Interviewer: The target is the toxin component of a toxin-antitoxin system from Actinomycetaceae: MRFEFTDSADKHGIPHADAEYAVMHHVDYEILHPRRPGEQSFMFVGLPHALARRYLEVGVAVDGRGRRIVFHAMEVTDLYRHLLPPTDQ

The starting binder is a nanobody: EVQLVESGGGVVQPGRSLRLSCAASGFTFSSYGMHWVRQAPGKGLEWIGWILMAGLNMYNPSLKSLVTISRDDSTNTLYLQMNSLRAEDTAIYYCARFMRVHIRHGFDYWGKGTLVTVSS

Predicted starting complex, target first:
Amino acid sequence: MRFEFTDSADKHGIPHADAEYAVMHHVDYEILHPRRPGEQSFMFVGLPHALARRYLEVGVAVDGRGRRIVFHAMEVTDLYRHLLPPTDQ
Amino acid sequence: EVQLVESGGGVVQPGRSLRLSCAASGFTFSSYGMHWVRQAPGKGLEWIGWILMAGLNMYNPSLKSLVTISRDDSTNTLYLQMNSLRAEDTAIYYCARFMRVHIRHGFDYWGKGTLVTVSS
Repeated sequence: MRFEFTDSADKHGIPHADAEYAVMHHVDYEILHPRRPGEQSFMFVGLPHALARRYLEVGVAVDGRGRRIVFHAMEVTDLYRHLLPPTDQ
Repeated sequence: EVQLVESGGGVVQPGRSLRLSCAASGFTFSSYGMHWVRQAPGKGLEWIGWILMAGLNMYNPSLKSLVTISRDDSTNTLYLQMNSLRAEDTAIYYCARFMRVHIRHGFDYWGKGTLVTVSS
């Protein structure tokens, strides 16, 4: 299974591998309101690799055909900081 | 009370397949992400993969060709299909409920495990 990346996911310069790692090894996620009918969307927070110290927030949608679409990736913002471990907030 | 009960373990020959089950009760199964993890003798925990309520899943890259995780929300059951089993796949296999909001670091419930022994 593969992630597809939108132009908006590339806007902040996060390598695709780093975003995928953060989703794979997320520390938490939040269910988002669907972007479109029949989609389910998540905001994941996680590290871009094992030795990293800065968290990413990565938005993923799953459409009605099971495609996995990364629509957002950047360093975690205040909006999602509550998903981090308490010591890292 | 939340319960997770693994089953389907046993002794199998190398090269065979095995399907493990995890029966869930005491919570709304369809609302939670679920994980499989394993622990080989004398080793630490190894993450196998997870599946979320939309069917979004990911696997440990080292295992992805050998395993498939599925869920049946109508029966509150999580499955692990393992193929082409090797002696190194001998381990206790656990299902675990993903921590969502309140407890942020790993799994808030997991089962007692089911032993898989791959041996000729």

Where do they meet?

Designer: The nanobody's CDR2 loop covers a largely hydrophobic patch formed by target strand residues Tyr29, Ile31, Phe42, Phe44 and Val62 and helix residues Val23 and Met24. CDR3 reaches target His26, Asp28 and Pro85. Numbering is sequential along each chain, with no antibody scheme. All structures and outcomes here are computed predictions, and experiments might disagree.

Interviewer: Would Phe98→Met with His105→Trp, both in CDR3, make a stronger or weaker candidate?

Designer: Neither; the mutant is predicted to match the start, which remains our incumbent, the best design so far. Phe98 lies against target His26, Asp28 and Tyr29, whereas methionine keeps only His26. Position 105 trades target Pro85 and Pro86 for His25. The old contacts may be dispensable, or the changes may offset each other.

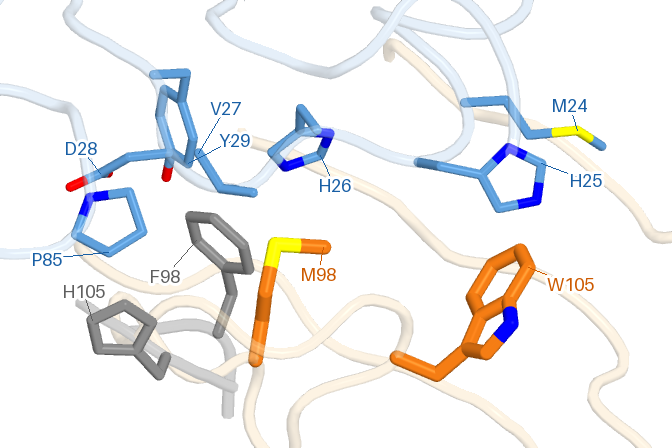
Phe98→Met and His105→Trp, with old side chains gray, new ones orange, and target residues including His25, His26 and Tyr29 blue. Throughout, dashed lines are the polar contacts of just the one model drawn; only those that persist from model to model count as bonds in the text.

Interviewer: Tag Ala54→Ser in CDR2 with Arg100→Lys in CDR3: better, worse or tie?

Designer: Worse, by prediction. Ala54 rests on target Gln40 and Phe42, its backbone hydrogen-bonding to Gln40, while Arg100 grazes target Asp28, Tyr29 and Ile31. The mutant cannot be placed reliably, so its contacts cannot explain the drop.

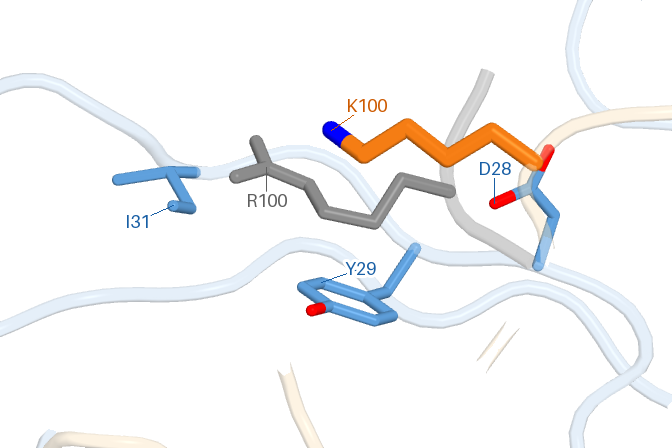
Arg100→Lys, laid onto the earlier design's pose, beside target Asp28, Tyr29 and Ile31.

Interviewer: If built, would a CDR2 mutant with Trp50→Ile and Tyr59→Trp beat the incumbent?

Designer: Probably not; it is expected to fall short. Trp50 covers target Val23, His26 and Phe44 and hydrogen-bonds to the Met24 backbone, while Tyr59 only brushes Met24. No dependable complex emerges. Isoleucine lacks the broad ring, a plausible cost, though added bulk at 59 could also matter.

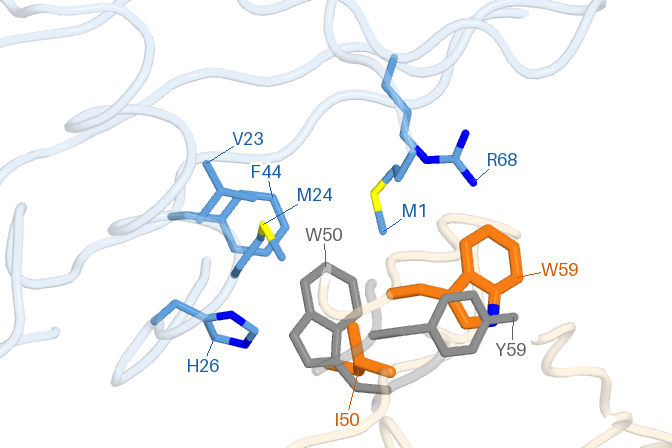
Trp50→Ile and Tyr59→Trp with target Val23, Met24, His26 and Phe44.

Interviewer: Is Met53→Pro with Asn57→Thr, also in CDR2, stronger or weaker?

Designer: Neither; it is modelled as equivalent, so the incumbent stays. Met53 contacts target Ile31 and Phe42, while proline meets Tyr29 in a shifted pose. Position 57 loses target Met1 but keeps its hydrogen bond to Arg68, which uses the binder's backbone and so needs no particular side chain. Binder Ala54 also stops packing against target Gln40.

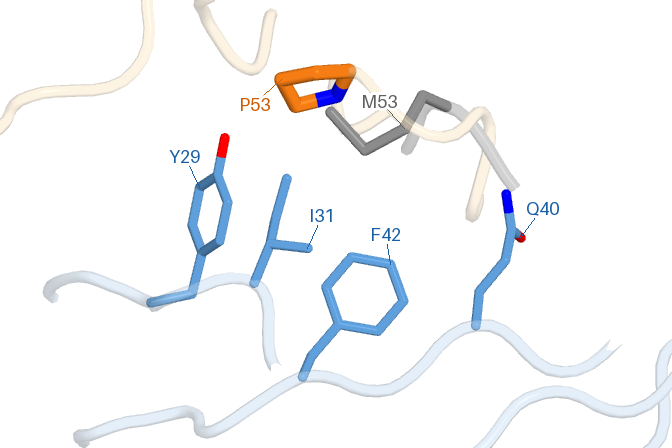
Met53→Pro among target Tyr29, Ile31, Gln40 and Phe42.

Interviewer: Better, worse or tie for Leu52→Phe with Asn57→His, in the same loop?

Designer: A predicted tie, so neither is kept. Phenylalanine retains leucine's target partners Tyr29, Phe42 and Phe44 and adds His26, but position 57 loses its bond to target Arg68. As the pose moves, binder His102 gains target Val27 and binder Phe98 loses target His26. Gains and losses may cancel.

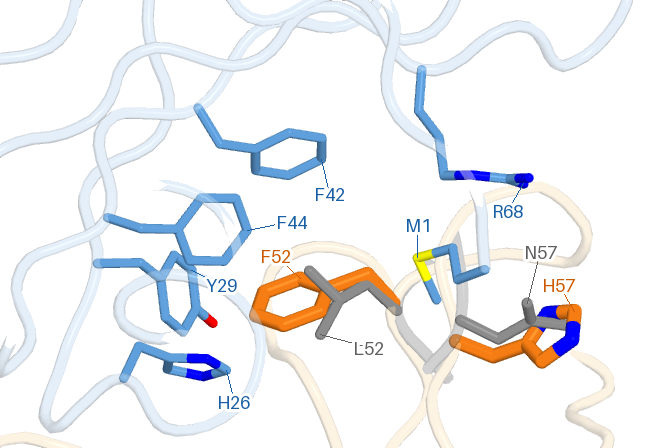
Leu52→Phe and Asn57→His with target His26, Tyr29, Phe42, Phe44 and Arg68.

Interviewer: Would Trp50→Leu with His105→Asp outdo the incumbent?

Designer: Probably not; it is computed to be worse, with no trustworthy binding geometry. The substitutions remove one ring from target Val23, His26 and Phe44 and another from Pro85 and Pro86. Leucine, like isoleucine, is hydrophobic, so hydrophobicity alone may not suffice at 50, although the new charge at 105 could share the blame.

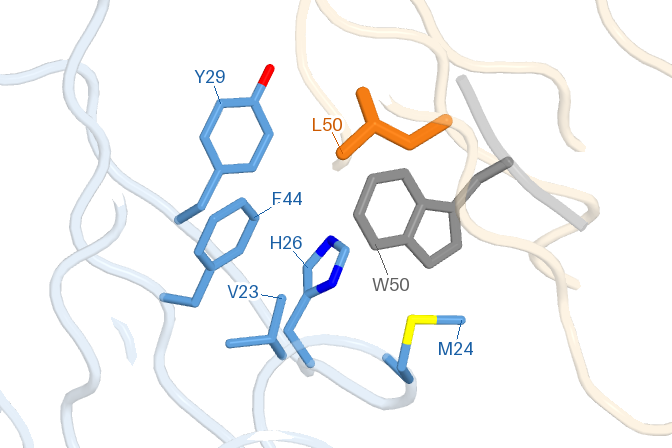
Trp50→Leu near target Val23, Met24, His26, Tyr29 and Phe44.

Interviewer: Does Val101→Asn with Gly106→Arg, in CDR3, give a stronger or weaker candidate?

Designer: Stronger, the prediction suggests, and it becomes the incumbent. Val101 skims target Asp28, while asparagine has no lasting partner. Gly106 has none either, while arginine lightly reaches target Met24, His25 and His26. Such faint contacts do not explain the gain.

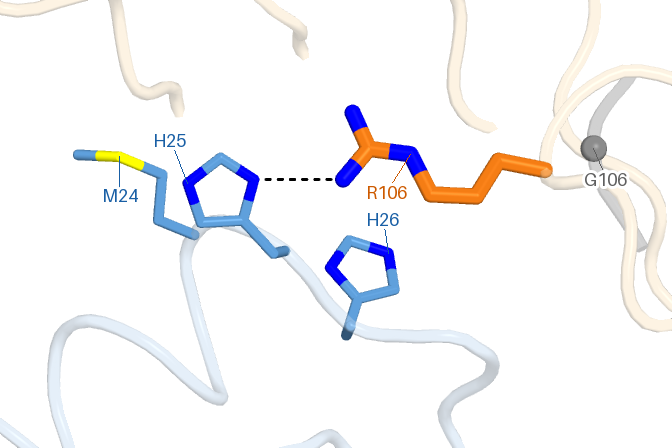
Gly106→Arg beside target Met24, His25 and His26.

Interviewer: How would you tag Trp50→Ser with Arg104→Gly?

Designer: Far worse, as modelled, and its placement is uncertain. Little serine cannot cover target Val23, His26 and Phe44 as tryptophan does. In CDR3, Arg104 leans on target Pro85 and forms a salt bridge with Asp88, which glycine cannot supply. Either loss could be costly.

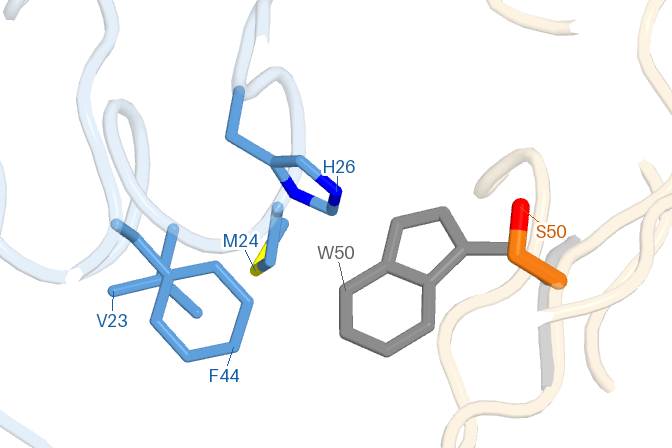
Trp50→Ser with target Val23, Met24, His26 and Phe44.

Interviewer: Assuming Tyr59→Glu with Arg100→Glu were built, would it beat the incumbent?

Designer: Probably not; weaker binding is predicted, without a settled pose. Tyr59 only grazes target Met1 and Met24, while Arg100 lies against target Tyr29. Glutamate at 100 might be repelled by nearby target Asp28, but the pair does not isolate that effect.

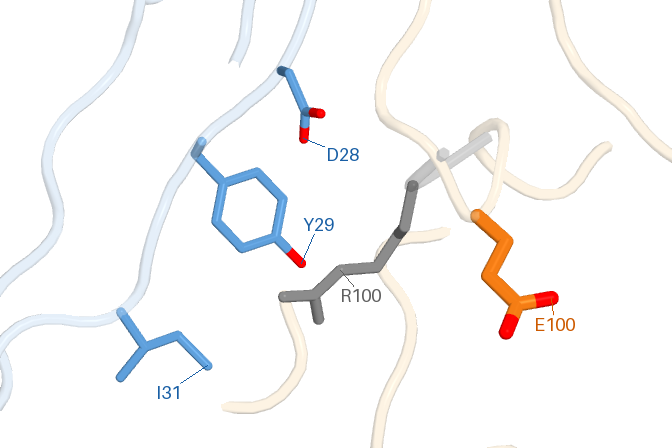
Arg100→Glu, laid onto the earlier design's pose, near target Asp28, Tyr29 and Ile31.

Interviewer: Stronger or weaker with Gly55→Leu in CDR2 and His102→Met in CDR3?

Designer: Neither; the prediction is level, and the incumbent holds. Gly55 just brushes target Arg68, whereas leucine settles against Val62. His102 contacts target His82 and Pro86 and hydrogen-bonds to the His82 backbone, but methionine finds no stable partner. Binder Arg100 also loses its packing against target Tyr29. One loop may gain what the other gives up.

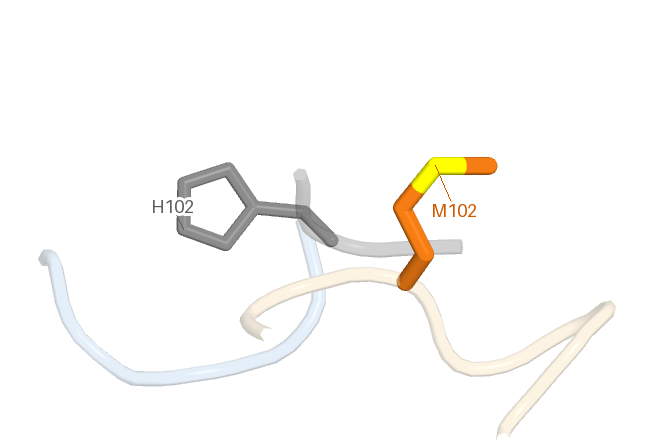
His102→Met, with the old binder laid onto the new pose and no target residue close enough to draw.

Interviewer: Which tag fits the CDR2 pair Leu56→Tyr and Tyr59→Ile?

Designer: Far worse, by prediction. Leu56 nestles among target Phe42, Phe44, Val62 and Arg68, while Tyr59 is peripheral. With no reliable structure for the mutant, I can only infer that a larger ring with a polar tip fits leucine's niche poorly.

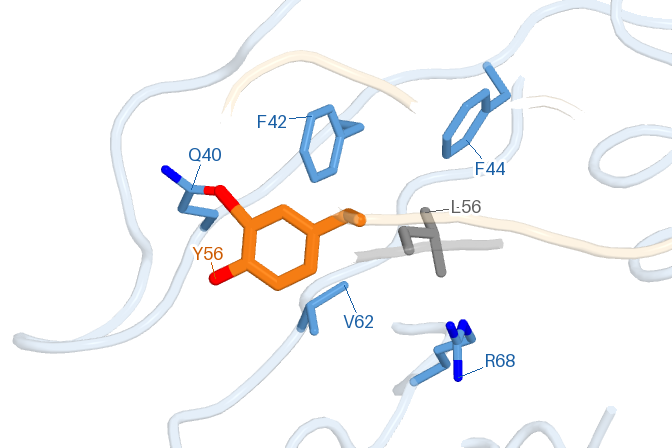
Leu56→Tyr among target Gln40, Phe42, Phe44, Val62 and Arg68.

Interviewer: Would a mutant carrying Phe98→Glu and His102→Trp beat the incumbent?

Designer: Most likely, yes, by a large predicted margin, and it takes over. Phe98 spans target His26 through Tyr29; glutamate keeps only His26 but hydrogen-bonds to it. Position 102 gives up target His82 and spreads over Leu84, Pro85 and Pro86. Binder Trp47 and Met58 lose target His25 and Met1, respectively. Carboxylates pair well with histidine, and tryptophan stacks well on proline, so either substitution could contribute.

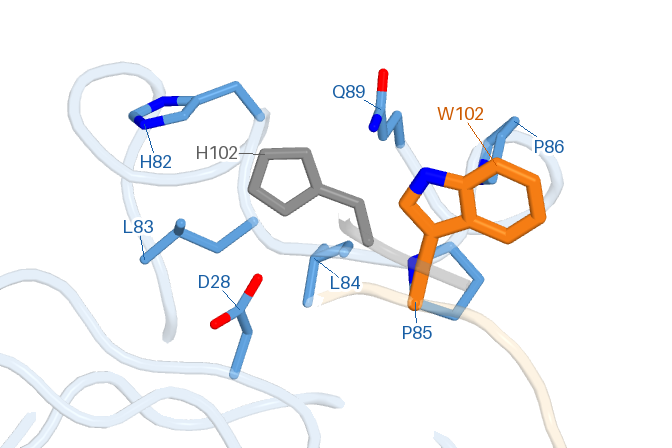
His102→Trp beside target His82, Leu84, Pro85 and Pro86.

Interviewer: Is Leu52→Tyr with Leu56→Tyr a stronger or weaker candidate?

Designer: Much weaker, as computed, with no convincing docking. Both leucines press against target Phe42 and Phe44, with Leu52 also reaching Tyr29. Phenylalanine at 52 appears tolerated, while both mutants with Tyr56 fare badly. That casts suspicion on 56 without clearing the hydroxyl at 52.

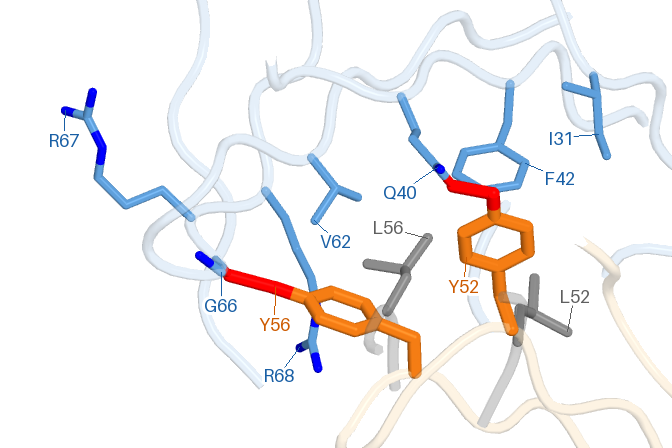
Leu52→Tyr and Leu56→Tyr with target Ile31, Phe42, Val62 and Arg68.

Interviewer: Tag Met53→Gly with Arg100→Lys: better, worse or tie?

Designer: Worse, and the predicted drop is large. Met53 covers target Ile31 and Phe42. Arg100 now forms a salt bridge with target Asp28, lies against Tyr29 and hydrogen-bonds to its backbone. The mutant's pose is unresolved, but glycine removes a hydrophobic side chain, and lysine keeps the charge without arginine's flat array of hydrogen-bond donors. Both may hurt.

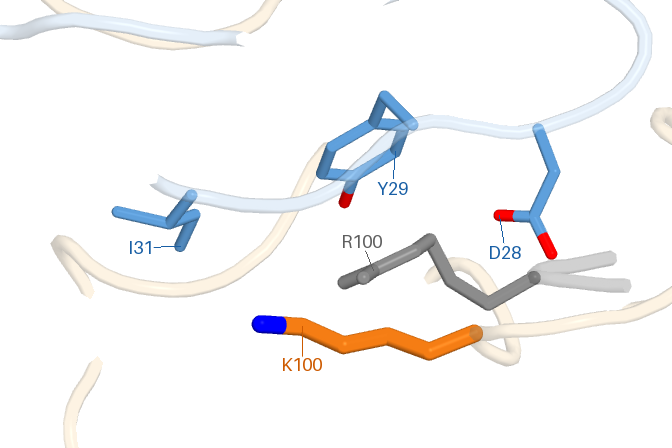
Arg100→Lys near target Asp28, Tyr29 and Ile31.

Interviewer: If built, would Ala54→Ser with Asn101→Arg come out ahead?

Designer: Probably not; it is expected to trail. Serine keeps alanine's contact with target Gln40 and adds Phe42, while position 101 skims target Val27 and Asp28 either way. These contacts leave the decline unexplained, though both Ser54 mutants lose ground, hinting that a hydroxyl is unwelcome there.

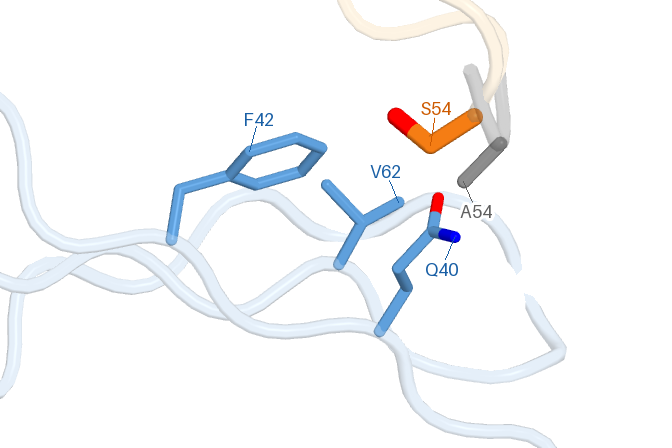
Ala54→Ser beside target Gln40, Phe42 and Val62.

Interviewer: Would Glu98→His with Arg100→His be stronger or weaker?

Designer: Far weaker, the prediction says, with no well-defined complex. Glu98 bonds to target His26, and Arg100 to target Asp28 and Tyr29. Histidine is mostly neutral, so it probably stands in poorly for either charged partner.

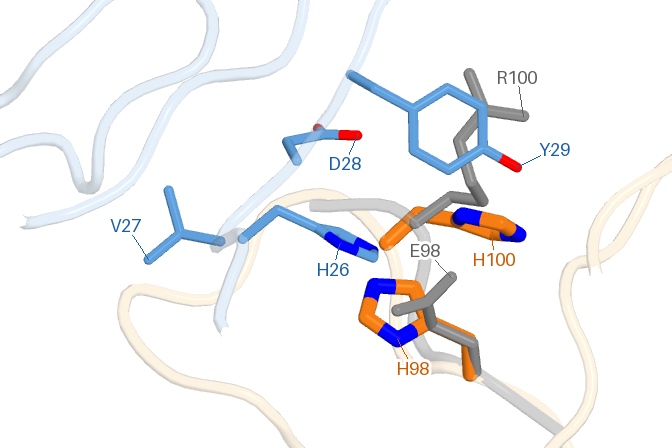
Glu98→His and Arg100→His, laid onto the earlier design's pose, with target His26, Val27, Asp28 and Tyr29.

Interviewer: And your tag for Trp50→Phe with Arg106→Lys?

Designer: Better, as modelled, making it the new incumbent. Phenylalanine keeps target Met24 and His26 but gives up Val23, Phe44 and the hydrogen bond to Met24. Where Arg106 only grazes target Met24, lysine hydrogen-bonds to the His26 backbone. The credit cannot be divided, but set beside the isoleucine, leucine and serine mutants, this suggests that an aromatic ring at 50 matters more than tryptophan's hydrogen bond.

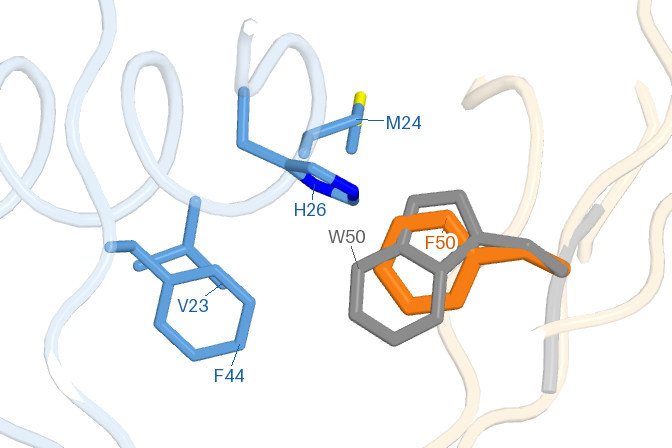
Trp50→Phe with target Val23, Met24, His26 and Phe44.

Interviewer: Assuming Glu98→Phe with Lys106→Trp were built, would it win?

Designer: Probably not; it is predicted to fall far short and has no reliable pose. Glu98 and Lys106 both hydrogen-bond to target His26. Replacing them with bulky aromatics likely sacrifices those bonds and may crowd that target loop.

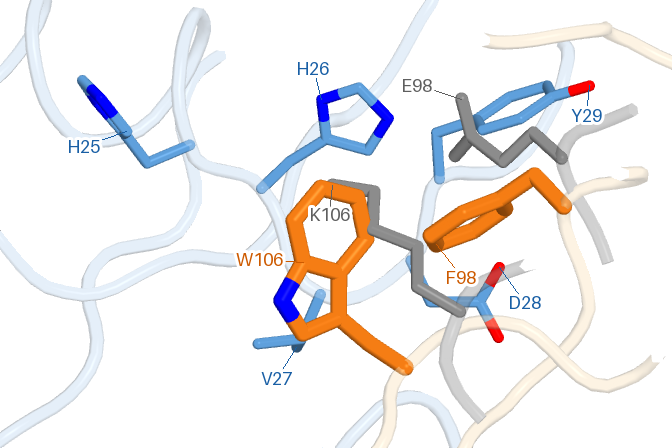
Glu98→Phe and Lys106→Trp beside target His25 through Tyr29.

Interviewer: Stronger or weaker with Met58→Phe in CDR2 and Trp102→His?

Designer: Much weaker, by prediction. Position 58 keeps target Phe3, Val23 and Met24. Trp102 rests on target Pro85, whereas the smaller histidine only brushes that region. Binder Met53 also loses target Tyr29, and binder Leu56 loses target Phe3. Poorer proline packing is a plausible cause, but the rigid ring at 58 might also disturb its neighbours.

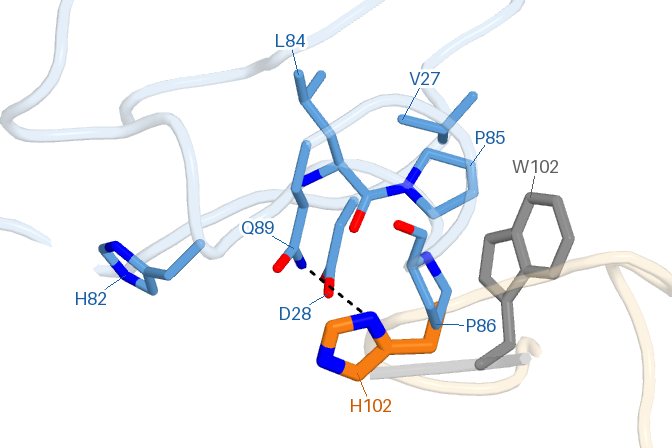
Trp102→His near target His82, Leu84, Pro85 and Pro86.

Interviewer: Which design ranks highest overall?

Designer: The one that differs from the start by Trp50→Phe, Phe98→Glu, Val101→Asn, His102→Trp and Gly106→Lys. It is predicted to bind far better than the start, with a confidently modelled interface: EVQLVESGGGVVQPGRSLRLSCAASGFTFSSYGMHWVRQAPGKGLEWIGFILMAGLNMYNPSLKSLVTISRDDSTNTLYLQMNSLRAEDTAIYYCAREMRNWIRHKFDYWGKGTLVTVSS

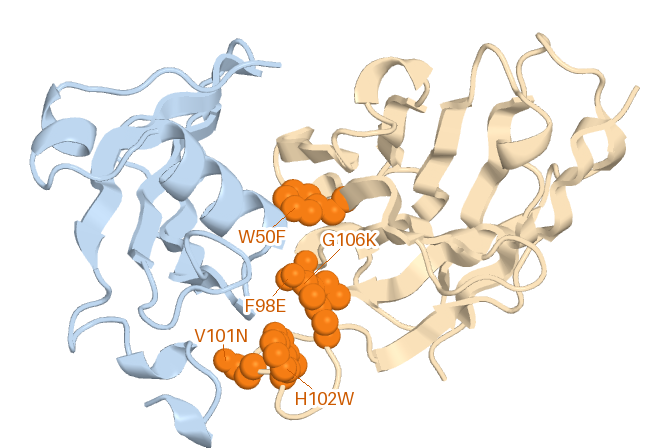
The whole final complex, with the target pale blue, the binder pale orange and side chains that differ from the start as orange spheres.

Interviewer: So what does this target want from a binder?

Designer: The predictions favor a hydrophobic CDR2. Leu52, Met53, a small Ala54 and Leu56 cover the target strands around Phe42 and Phe44, Met58 meets target Phe3, Val23 and Met24, and an aromatic ring at 50 sits against target Met24 and His26. Framework Trp47 and Pro61 also contact target Met24, and binder Asn57 hydrogen-bonds to target Arg68.

In CDR3 they favor specific polar partners: glutamate at 98 and lysine at 106 for target His26, and arginine at 100 for target Asp28 and Tyr29. Tryptophan at 102 adds a broad ring against target Pro85.

They disfavor aliphatic or small residues at 50, serine at 54, tyrosine at 56, bulky aromatics at both 98 and 106, and replacing Arg100, even with lysine. Since every mutant pairs two substitutions, each preference at a single position remains an inference.